# Fitting a helical minibinder to blasticidin-S deaminase

Target, blasticidin-S deaminase from Streptomyces: MTADLDHDLDDFDHDLAELVGAATRLVVAHARGDDHTVACAARDRDGRIITGLNVYHFTGGPCAELVTIGAAAAVGAYDLRTVVAVGDEGRGVLPPCGRCRQVLLDYFPRIEVVVGTEDGLRAVPVRELLPYAYERGPDAGDPANPAGPGDLA

Starting binder, 70 residues: NRGLTAAQLRRIFRRLQRRYMQLLREGDAHPTGGPEYKRAYREALRTFYRATRAFHRAEEAEREERAAAQ

Structure prediction before any mutation:
Amino acid sequence: MTADLDHDLDDFDHDLAELVGAATRLVVAHARGDDHTVACAARDRDGRIITGLNVYHFTGGPCAELVTIGAAAAVGAYDLRTVVAVGDEGRGVLPPCGRCRQVLLDYFPRIEVVVGTEDGLRAVPVRELLPYAYERGPDAGDPANPAGPGDLA
Amino acid sequence: NRGLTAAQLRRIFRRLQRRYMQLLREGDAHPTGGPEYKRAYREALRTFYRATRAFHRAEEAEREERAAAQ
């Protein structure tokens, strides 16, 4: 019951509230069986909100975050700044799975991810969710030269 | 825990989630960015925080209940 550490806020809490609302409305309205059980909402640099639902498939269908990245690209939104995922059935905010943490880090290294804590919702830099992450940076061989298998040693 | 079971905490979570959705609808009935909209969304965020806490407490209580049943 600790009160809002930073919650008498205007723009930050309002932007978070809108983003969580967008994901929650989507999952409440359109979750379906086992096929679509998580919604994601992302806000880009211009304040545009993009949403998506996961696609479950036993072969490894994309999490809601990946669907949302694709939906964002489809409307030209390439600079995502905040992302949240909300599960169906009252599950609330869910942290991203490991694959999505890596993709978010690689695509949007400065993105913040909204996570649930016992003190409330917090937007945290994605790098904090994947300490010691595999590095696939452009500096691993300059542009168009992804990290190689390693000529170290 | 304060004597709340996982089932009681899940019921609290569901009630808070319903209230949250109601607050979003109330806010959306007003002009975006206006005072009623902001007030509803601020209260919605507080409600979502409470729902998140109830969710975590229910998960913890369920783990404890399963362990005690073994």
């Amino acid at each position: 019951m600790t009160a809002d550490l930073d919650h008498d806020l205007d723009d930050f809490d309002h932007d978070l509230a809108e983003l969580v609302g967008a994901a929650t409305r989507l999952v409440v309205a359109h979750a379906r069986g086992d096929d679509h059980t998580v919604a994601c909402a992302a806000r880009d640099r211009d304040g545009r909100i993009i949403t998506g639902l996961n696609v479950y498939h036993f072969t490894g269908g994309p999490c809601a975050e990946l669907v949302t990245i694709g939906a964002a690209a489809a409307v030209g939104a390439y600079d995502l700044r905040t992302v949240v995922a909300v599960g169906d059935e009252g599950r609330g905010v869910l942290p991203p799975c490991g694959r999505c943490r890596q993709v978010l880090l690689d695509y949007f290294p400065r993105i913040e991810v909204v996570v649930g804590t016992e003190d409330g919702l917090r937007a945290v830099p994605v790098r904090e969710l994947l300490p010691y992450a595999y590095e696939r940076g452009p500096d691993a061989g300059d542009p168009a030269n992804p990290a190689g298998p390693g000529d170290l040693a | 825990n304060r004597g709340l079971t996982a089932a009681q905490l899940r019921r609290i979570f569901r009630r808070l989630q319903r209230r949250y959705m109601q607050l979003l609808r109330e806010g959306d009935a007003h002009p975006t960015g206006g005072p009623e909209y902001k007030r509803a969304y601020r209260e919605a965020l507080r409600t979502f925080y409470r729902a998140t806490r109830a969710f975590h407490r229910a998960e913890e209580a369920e783990r404890e209940e399963r362990a005690a049943a073994q």

The site on the target has two main parts. A helix running from H14 to V28 offers small and nonpolar residues, including L16, A17, V20 and G21, alongside charged E18 and R25. Nearby lie a loop from E89 to V93 and the strand residues V86 and L121. The binder meets this surface with two helices.

All structures and changes in binding described here are computed from modelled interfaces, and none is measured. Each mutant is compared with the parent sequence, meaning the best design up to that point.

## The target loop and the end of the target helix

What happens when the binder takes F13T in helix 1 together with F48I in helix 2?

Result: The pair is predicted to be strongly deleterious, and the parent sequence stays. In the parent, binder F13 rests on target G90 and R91, while binder F48 covers target V20, G92, V93 and L121. The mutant cannot be placed reliably on the target. Flat rings probably suit this glycine-rich surface better than short, branched side chains, but the loss cannot be assigned to either substitution alone.

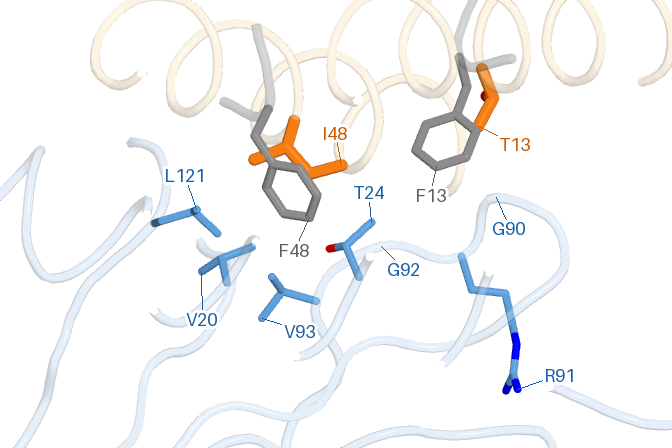
Binder F13T and F48I near target V20, G90 to V93 and L121, with old side chains in gray, new ones in orange and target residues in blue. Here and below, any dashes link polar atoms that lie close in one sampled model; some don't hold up in repeat predictions, and the text doesn't count them.

How does M21V, an exchange of one nonpolar residue for another in binder helix 1, fare?

Result: The mutant is predicted to bind far worse and is set aside. Binder M21 lies against target R25 and V28, and with valine no dependable binding arrangement emerges. Valine has less reach and is less suited to a helix, and either could matter.

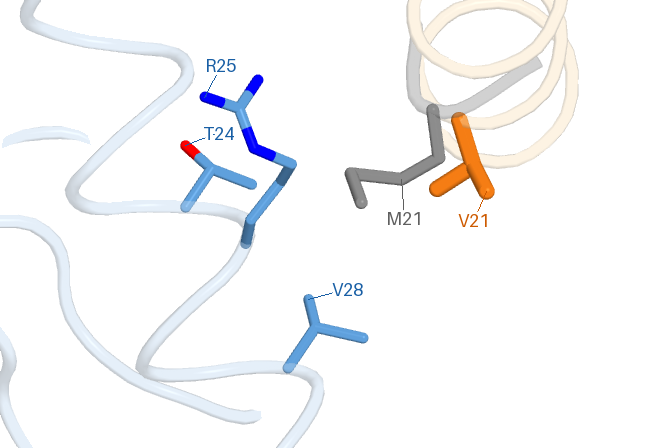
Binder M21V beside target T24, R25 and V28.

What does an added hydroxyl group, F55Y, do in binder helix 2?

Result: F55Y is predicted to be beneficial and enters the parent sequence. Binder F55 touches only target R91, whereas Y55 spreads across target E89, G90 and R91. Binder H56 also gains a hydrogen bond to the backbone of target R91, although binder M21 loses contact with target R25. Tyrosine keeps the ring and adds a polar tip, which plausibly suits a loop with charged side chains and exposed backbone.

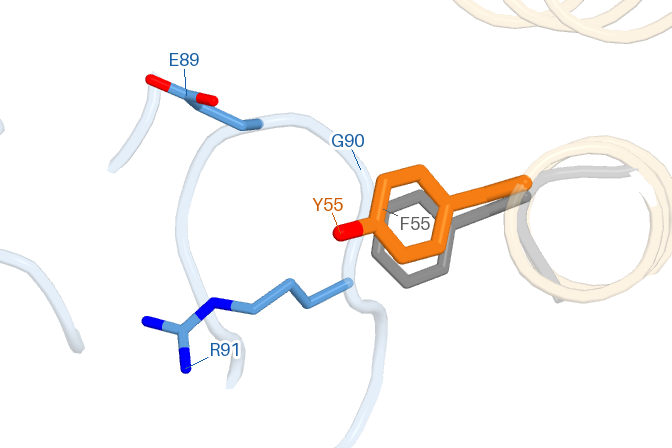
Binder F55Y at target E89, G90 and R91, with the old binder laid onto the new pose.

## Along the target helix

How does the binder respond to Y37L in helix 2?

Result: The mutant comes out far behind in the prediction, so Y37 stays. Binder Y37 sits against target H14 and E18 and forms a hydrogen bond with that glutamate. Leucine has neither a ring nor a hydroxyl group, which may be why the model finds no convincing placement.

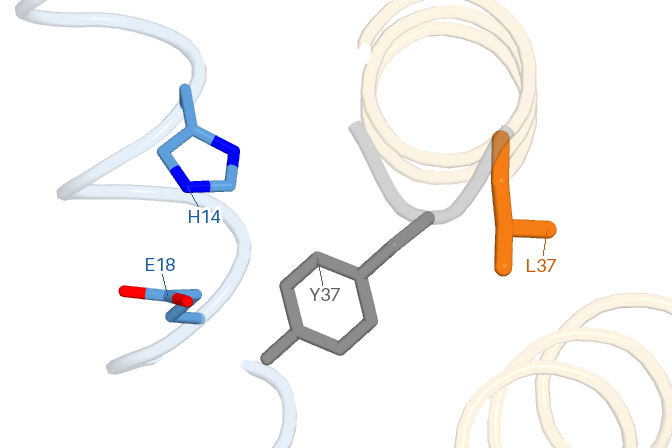
Binder Y37L near target H14 and E18, with the mutant laid onto the parent's pose.

And what of Y20Q, which replaces a tyrosine in binder helix 1?

Result: The mutant is predicted to bind better and becomes the parent sequence. Binder Y20 leans on target T24, which Q20 only grazes. Elsewhere, binder F13 gains contact with target E89, binder Q17 with target V28 and binder M21 with target T24. Binder F48 loses target L121, and binder H56 loses its hydrogen bond. The glutamine's own contacts do not explain the gain, but removing the ring may let helix 1 settle differently.

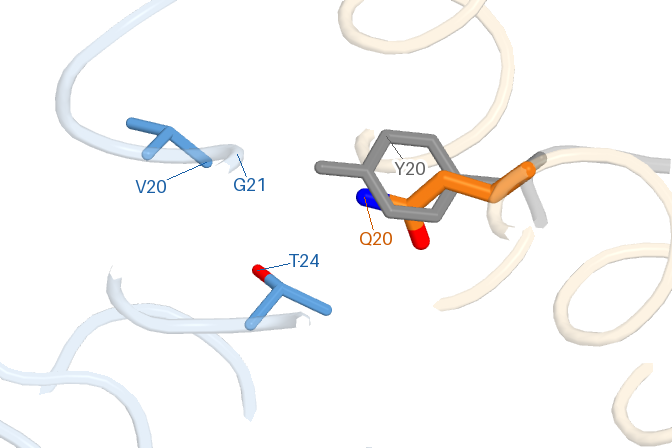
Binder Y20Q opposite target V20, G21 and T24.

What follows from combining Q20S and L24Q, a turn apart on binder helix 1?

Result: The combination is predicted to be very harmful and is dropped. Binder S20 gives up the light touch on target T24. Binder Q24 keeps leucine's contact with target G21 and adds packing and a hydrogen bond to target R25, but binder D28 loses its salt bridge to that arginine. Binder M21 shifts from target T24 to R25, and binder F48 and H56 gain contacts. The lost charge pair may outweigh these additions, though neither substitution is tested alone.

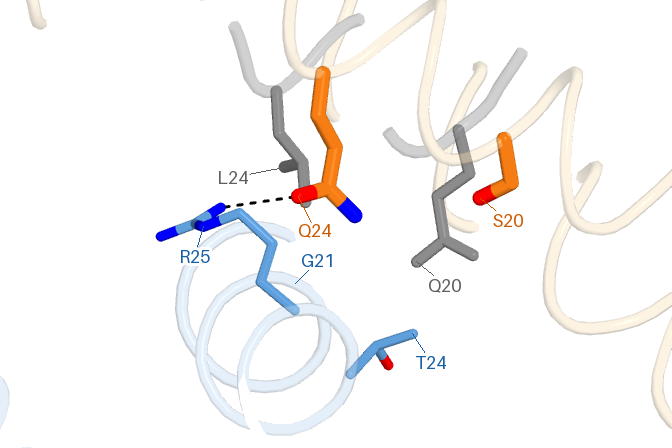
Binder Q20S and L24Q with target G21, T24 and R25.

What is the effect of a negative charge in binder helix 2, introduced by Y41E?

Result: Y41E is predicted to be strongly deleterious, and the tyrosine is retained. Binder Y41 lies over target A17 and E18 and hydrogen-bonds to target R25. The mutant yields no trustworthy complex. Although glutamate could in principle pair with the arginine, it removes the ring and probably brings a like charge close to target E18.

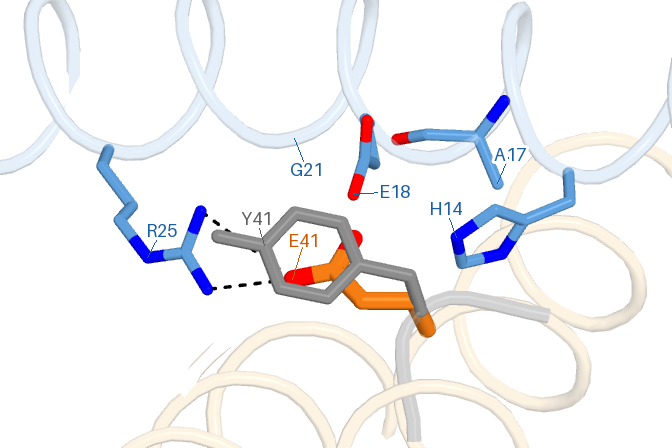
Binder Y41E among target H14, A17, E18 and R25.

Where do K38T and L45F, both in helix 2, leave the binder?

Result: It is predicted to bind much worse, and neither substitution is kept. In the parent sequence, binder K38 touches target L9 and H14 and forms a salt bridge with target D10. Binder L45 nestles among target F12, L16, A17 and V20. The mutant's position is uncertain, so lost charge pairing and crowding by the phenylalanine both remain possible causes.

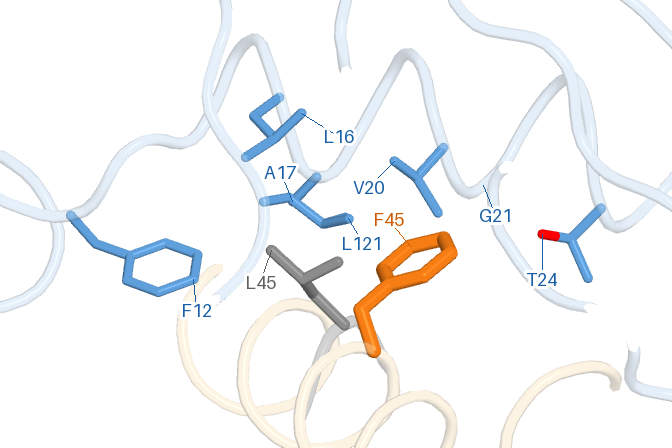
Binder L45F near target F12, L16, A17 and V20, with the mutant laid onto the parent's pose.

Threonine, like tyrosine, carries a hydroxyl group, so how does binder Y37T compare?

Result: It comes out far behind in the prediction and is discarded. No reliable arrangement replaces the tyrosine's packing on target H14 and E18 or its hydrogen bond to E18. Together with Y37L, this suggests that the position needs a large side chain holding its hydroxyl far from the backbone.

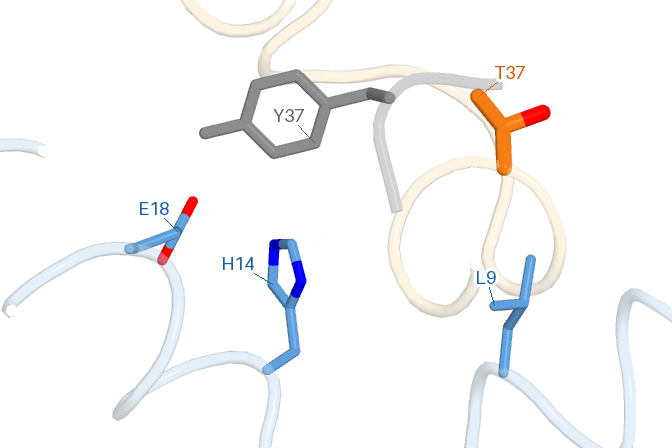
Binder Y37T near target L9, H14 and E18, with the mutant laid onto the parent's pose.

What does L45V do on its own in binder helix 2?

Result: It is predicted to be harmful, so leucine remains. Binder V45 still meets target A17 and V20 but no longer reaches target F12 and L16. The shorter side chain seems to underfill this nonpolar patch, and a regained hydrogen bond from binder H56 to target R91 does not compensate.

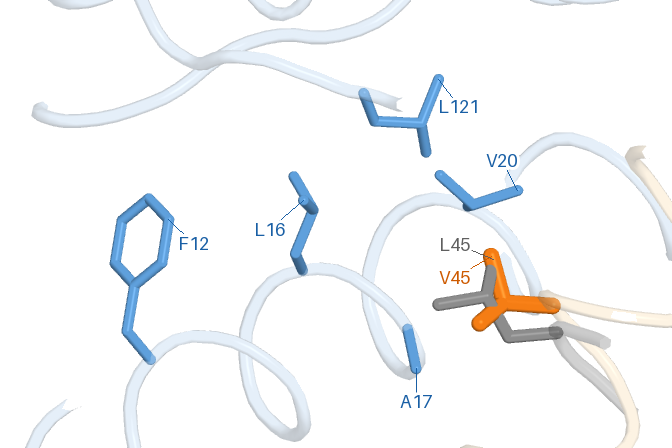
Binder L45V facing target F12, L16, A17 and V20.

## The polar and nonpolar borders of the site

What comes of R25D in binder helix 1 paired with Y49L in helix 2?

Result: The pair is predicted to be helpful, and both join the parent sequence. Binder R25 has no lasting contact, whereas binder D25 forms a salt bridge with target R25. Binder L49 touches target L121, as the tyrosine does in the parent. Hydrogen bonds appear between the binder L24 backbone and target R25, and between binder H56 and the target R91 backbone. Meanwhile, binder M21 loses target V28, and binder Y41 loses its bond to target R25. The charge reversal is an appealing explanation, but its share cannot be separated from that of Y49L.

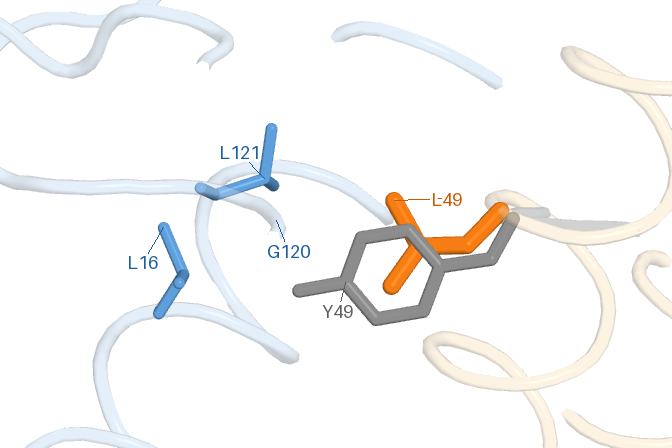
Binder Y49L beside target L16, G120 and L121.

How do Y41K and T52H act together in binder helix 2?

Result: The mutant is predicted to bind worse and is not carried forward. Binder Y41 now covers target H14, A17 and E18, and K41 trades that packing for a positive charge near target R25. Binder T52 touches target G92, while H52 also packs against target R91 and hydrogen-bonds to the backbone of target G90 and R91. Binder H56 loses its own bond there, and binder M21 regains target V28. The missing ring and charge repulsion may outweigh what the histidine adds.

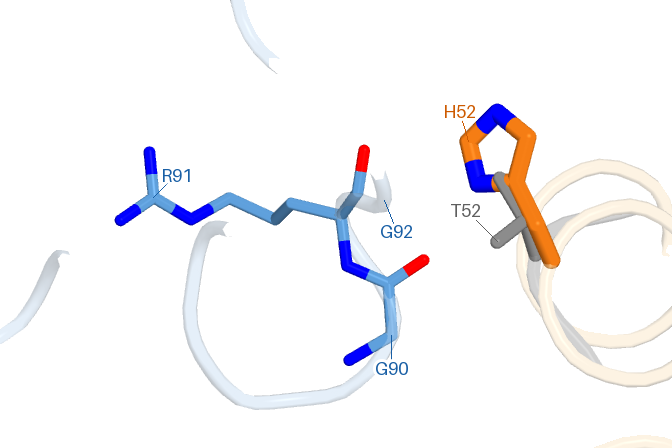
Binder T52H at target G90, R91 and G92.

What if the tyrosine moves one turn along binder helix 2, through K38Y and Y41N?

Result: This mutant comes out behind in the prediction, leaving the parent sequence unchanged. Binder Y38 touches target H14 and E18, where the lysine now touches only H14. Binder N41, however, merely brushes target A17 and E18. A ring at binder position 38 apparently cannot stand in for one at 41.

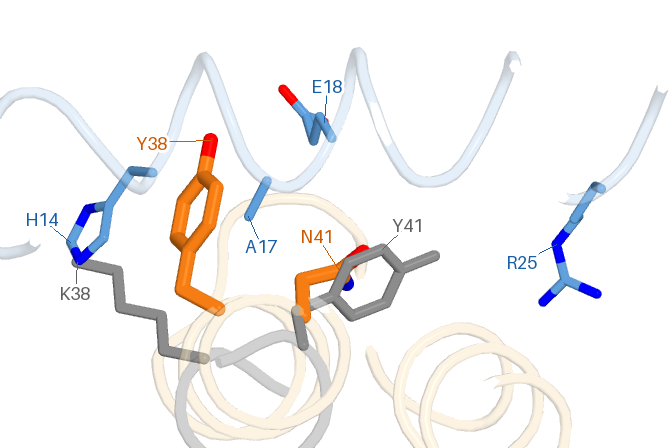
Binder K38Y and Y41N with target H14, A17, E18 and R25.

How does binder helix 2 take the substitution R42P?

Result: R42P is predicted to be deleterious and is left out. Binder R42 only skims target A17. P42 makes contact with target H14, while binder Y37 loses its packing on target E18. Proline lacks the backbone hydrogen that a helix uses for bonding, so it may distort this stretch.

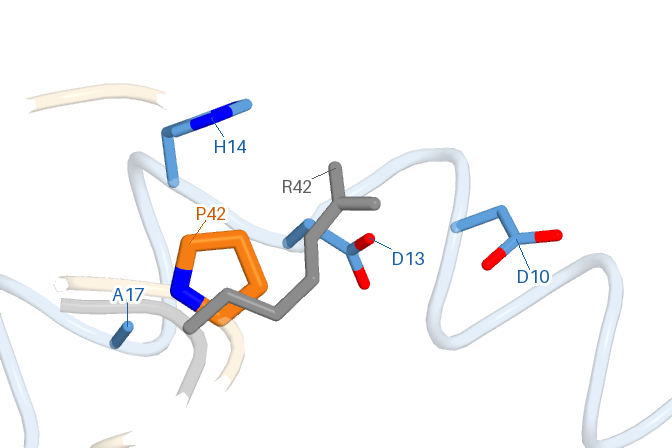
Binder R42P near target D10, D13, H14 and A17.

## The middle of binder helix 1

What does M21D, a change from nonpolar to acidic, mean for the binder?

Result: Predicted binding is far worse, and methionine stays. Binder M21 by now has only a glancing contact with target T24. D21 holds no stable contact, and binder Q17 loses target V28. These small changes hardly explain so large an effect. Like valine, aspartate is shorter than methionine and a poorer helix former, which may contribute.

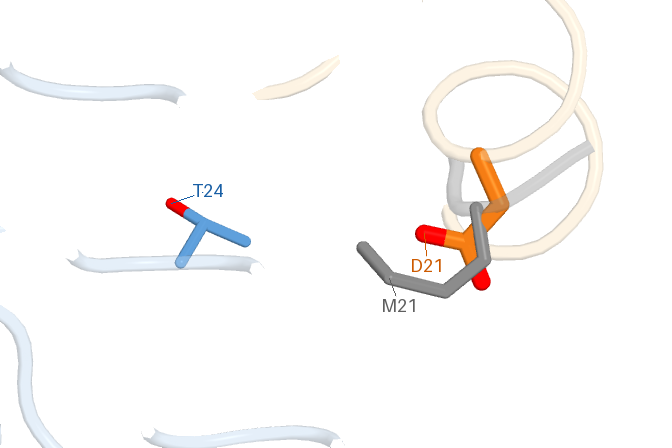
Binder M21D opposite target T24.

What happens when Q17F places an aromatic ring on binder helix 1?

Result: The substitution is predicted to be very harmful, so glutamine is kept. Binder Q17 rests on target V28, and the mutant has no well-defined placement. Phenylalanine can pack well against valine, but here it may be too bulky or rigid.

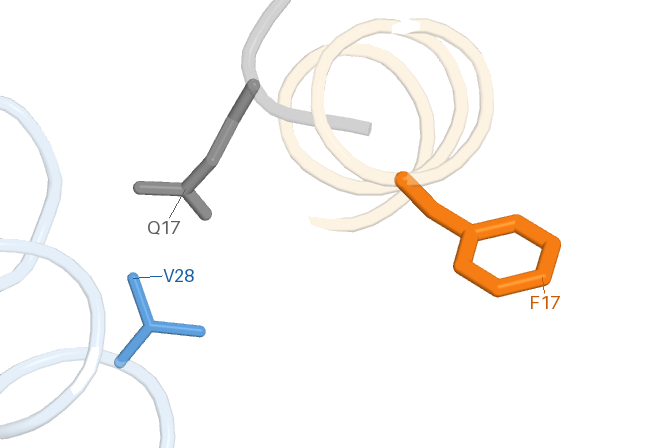
Binder Q17F beside target V28, with the mutant laid onto the parent's pose.

## The whole interface

The best design of the series carries Y20Q, R25D, Y49L and F55Y. It is predicted to bind far better than the starting binder, and its interface is modelled with confidence.

Final binder: NRGLTAAQLRRIFRRLQRRQMQLLDEGDAHPTGGPEYKRAYREALRTFLRATRAYHRAEEAEREERAAAQ

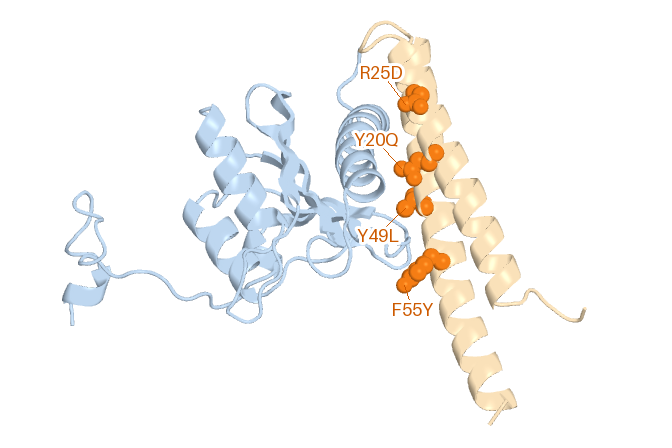
The final complex, with the target in pale blue, the binder in pale orange and side chains that differ from the start as orange spheres.

Along the target helix, the predictions favor tyrosines at binder positions 37 and 41, covering target H14, A17 and E18, and leucine at binder position 45 against target L16, A17 and V20. Target R25 pairs with binder D25 and D28, with binder L24 packed alongside. At the target loop, the favored design uses aromatic binder residues F13, F48 and Y55, supported by binder T52 and a hydrogen bond from binder H56, while binder L49 meets target L121.

On binder helix 1, the predictions prefer glutamine to the aromatic residues compared at 17 and 20, and methionine to valine or aspartate at 21. On helix 2, they disfavor removing the rings at 37 and 41, placing a charge at 41, shortening L45 and introducing proline at 42. Several mutants gain contacts yet fall behind in the prediction, so each new contact is best weighed against what the rest of the interface gives up.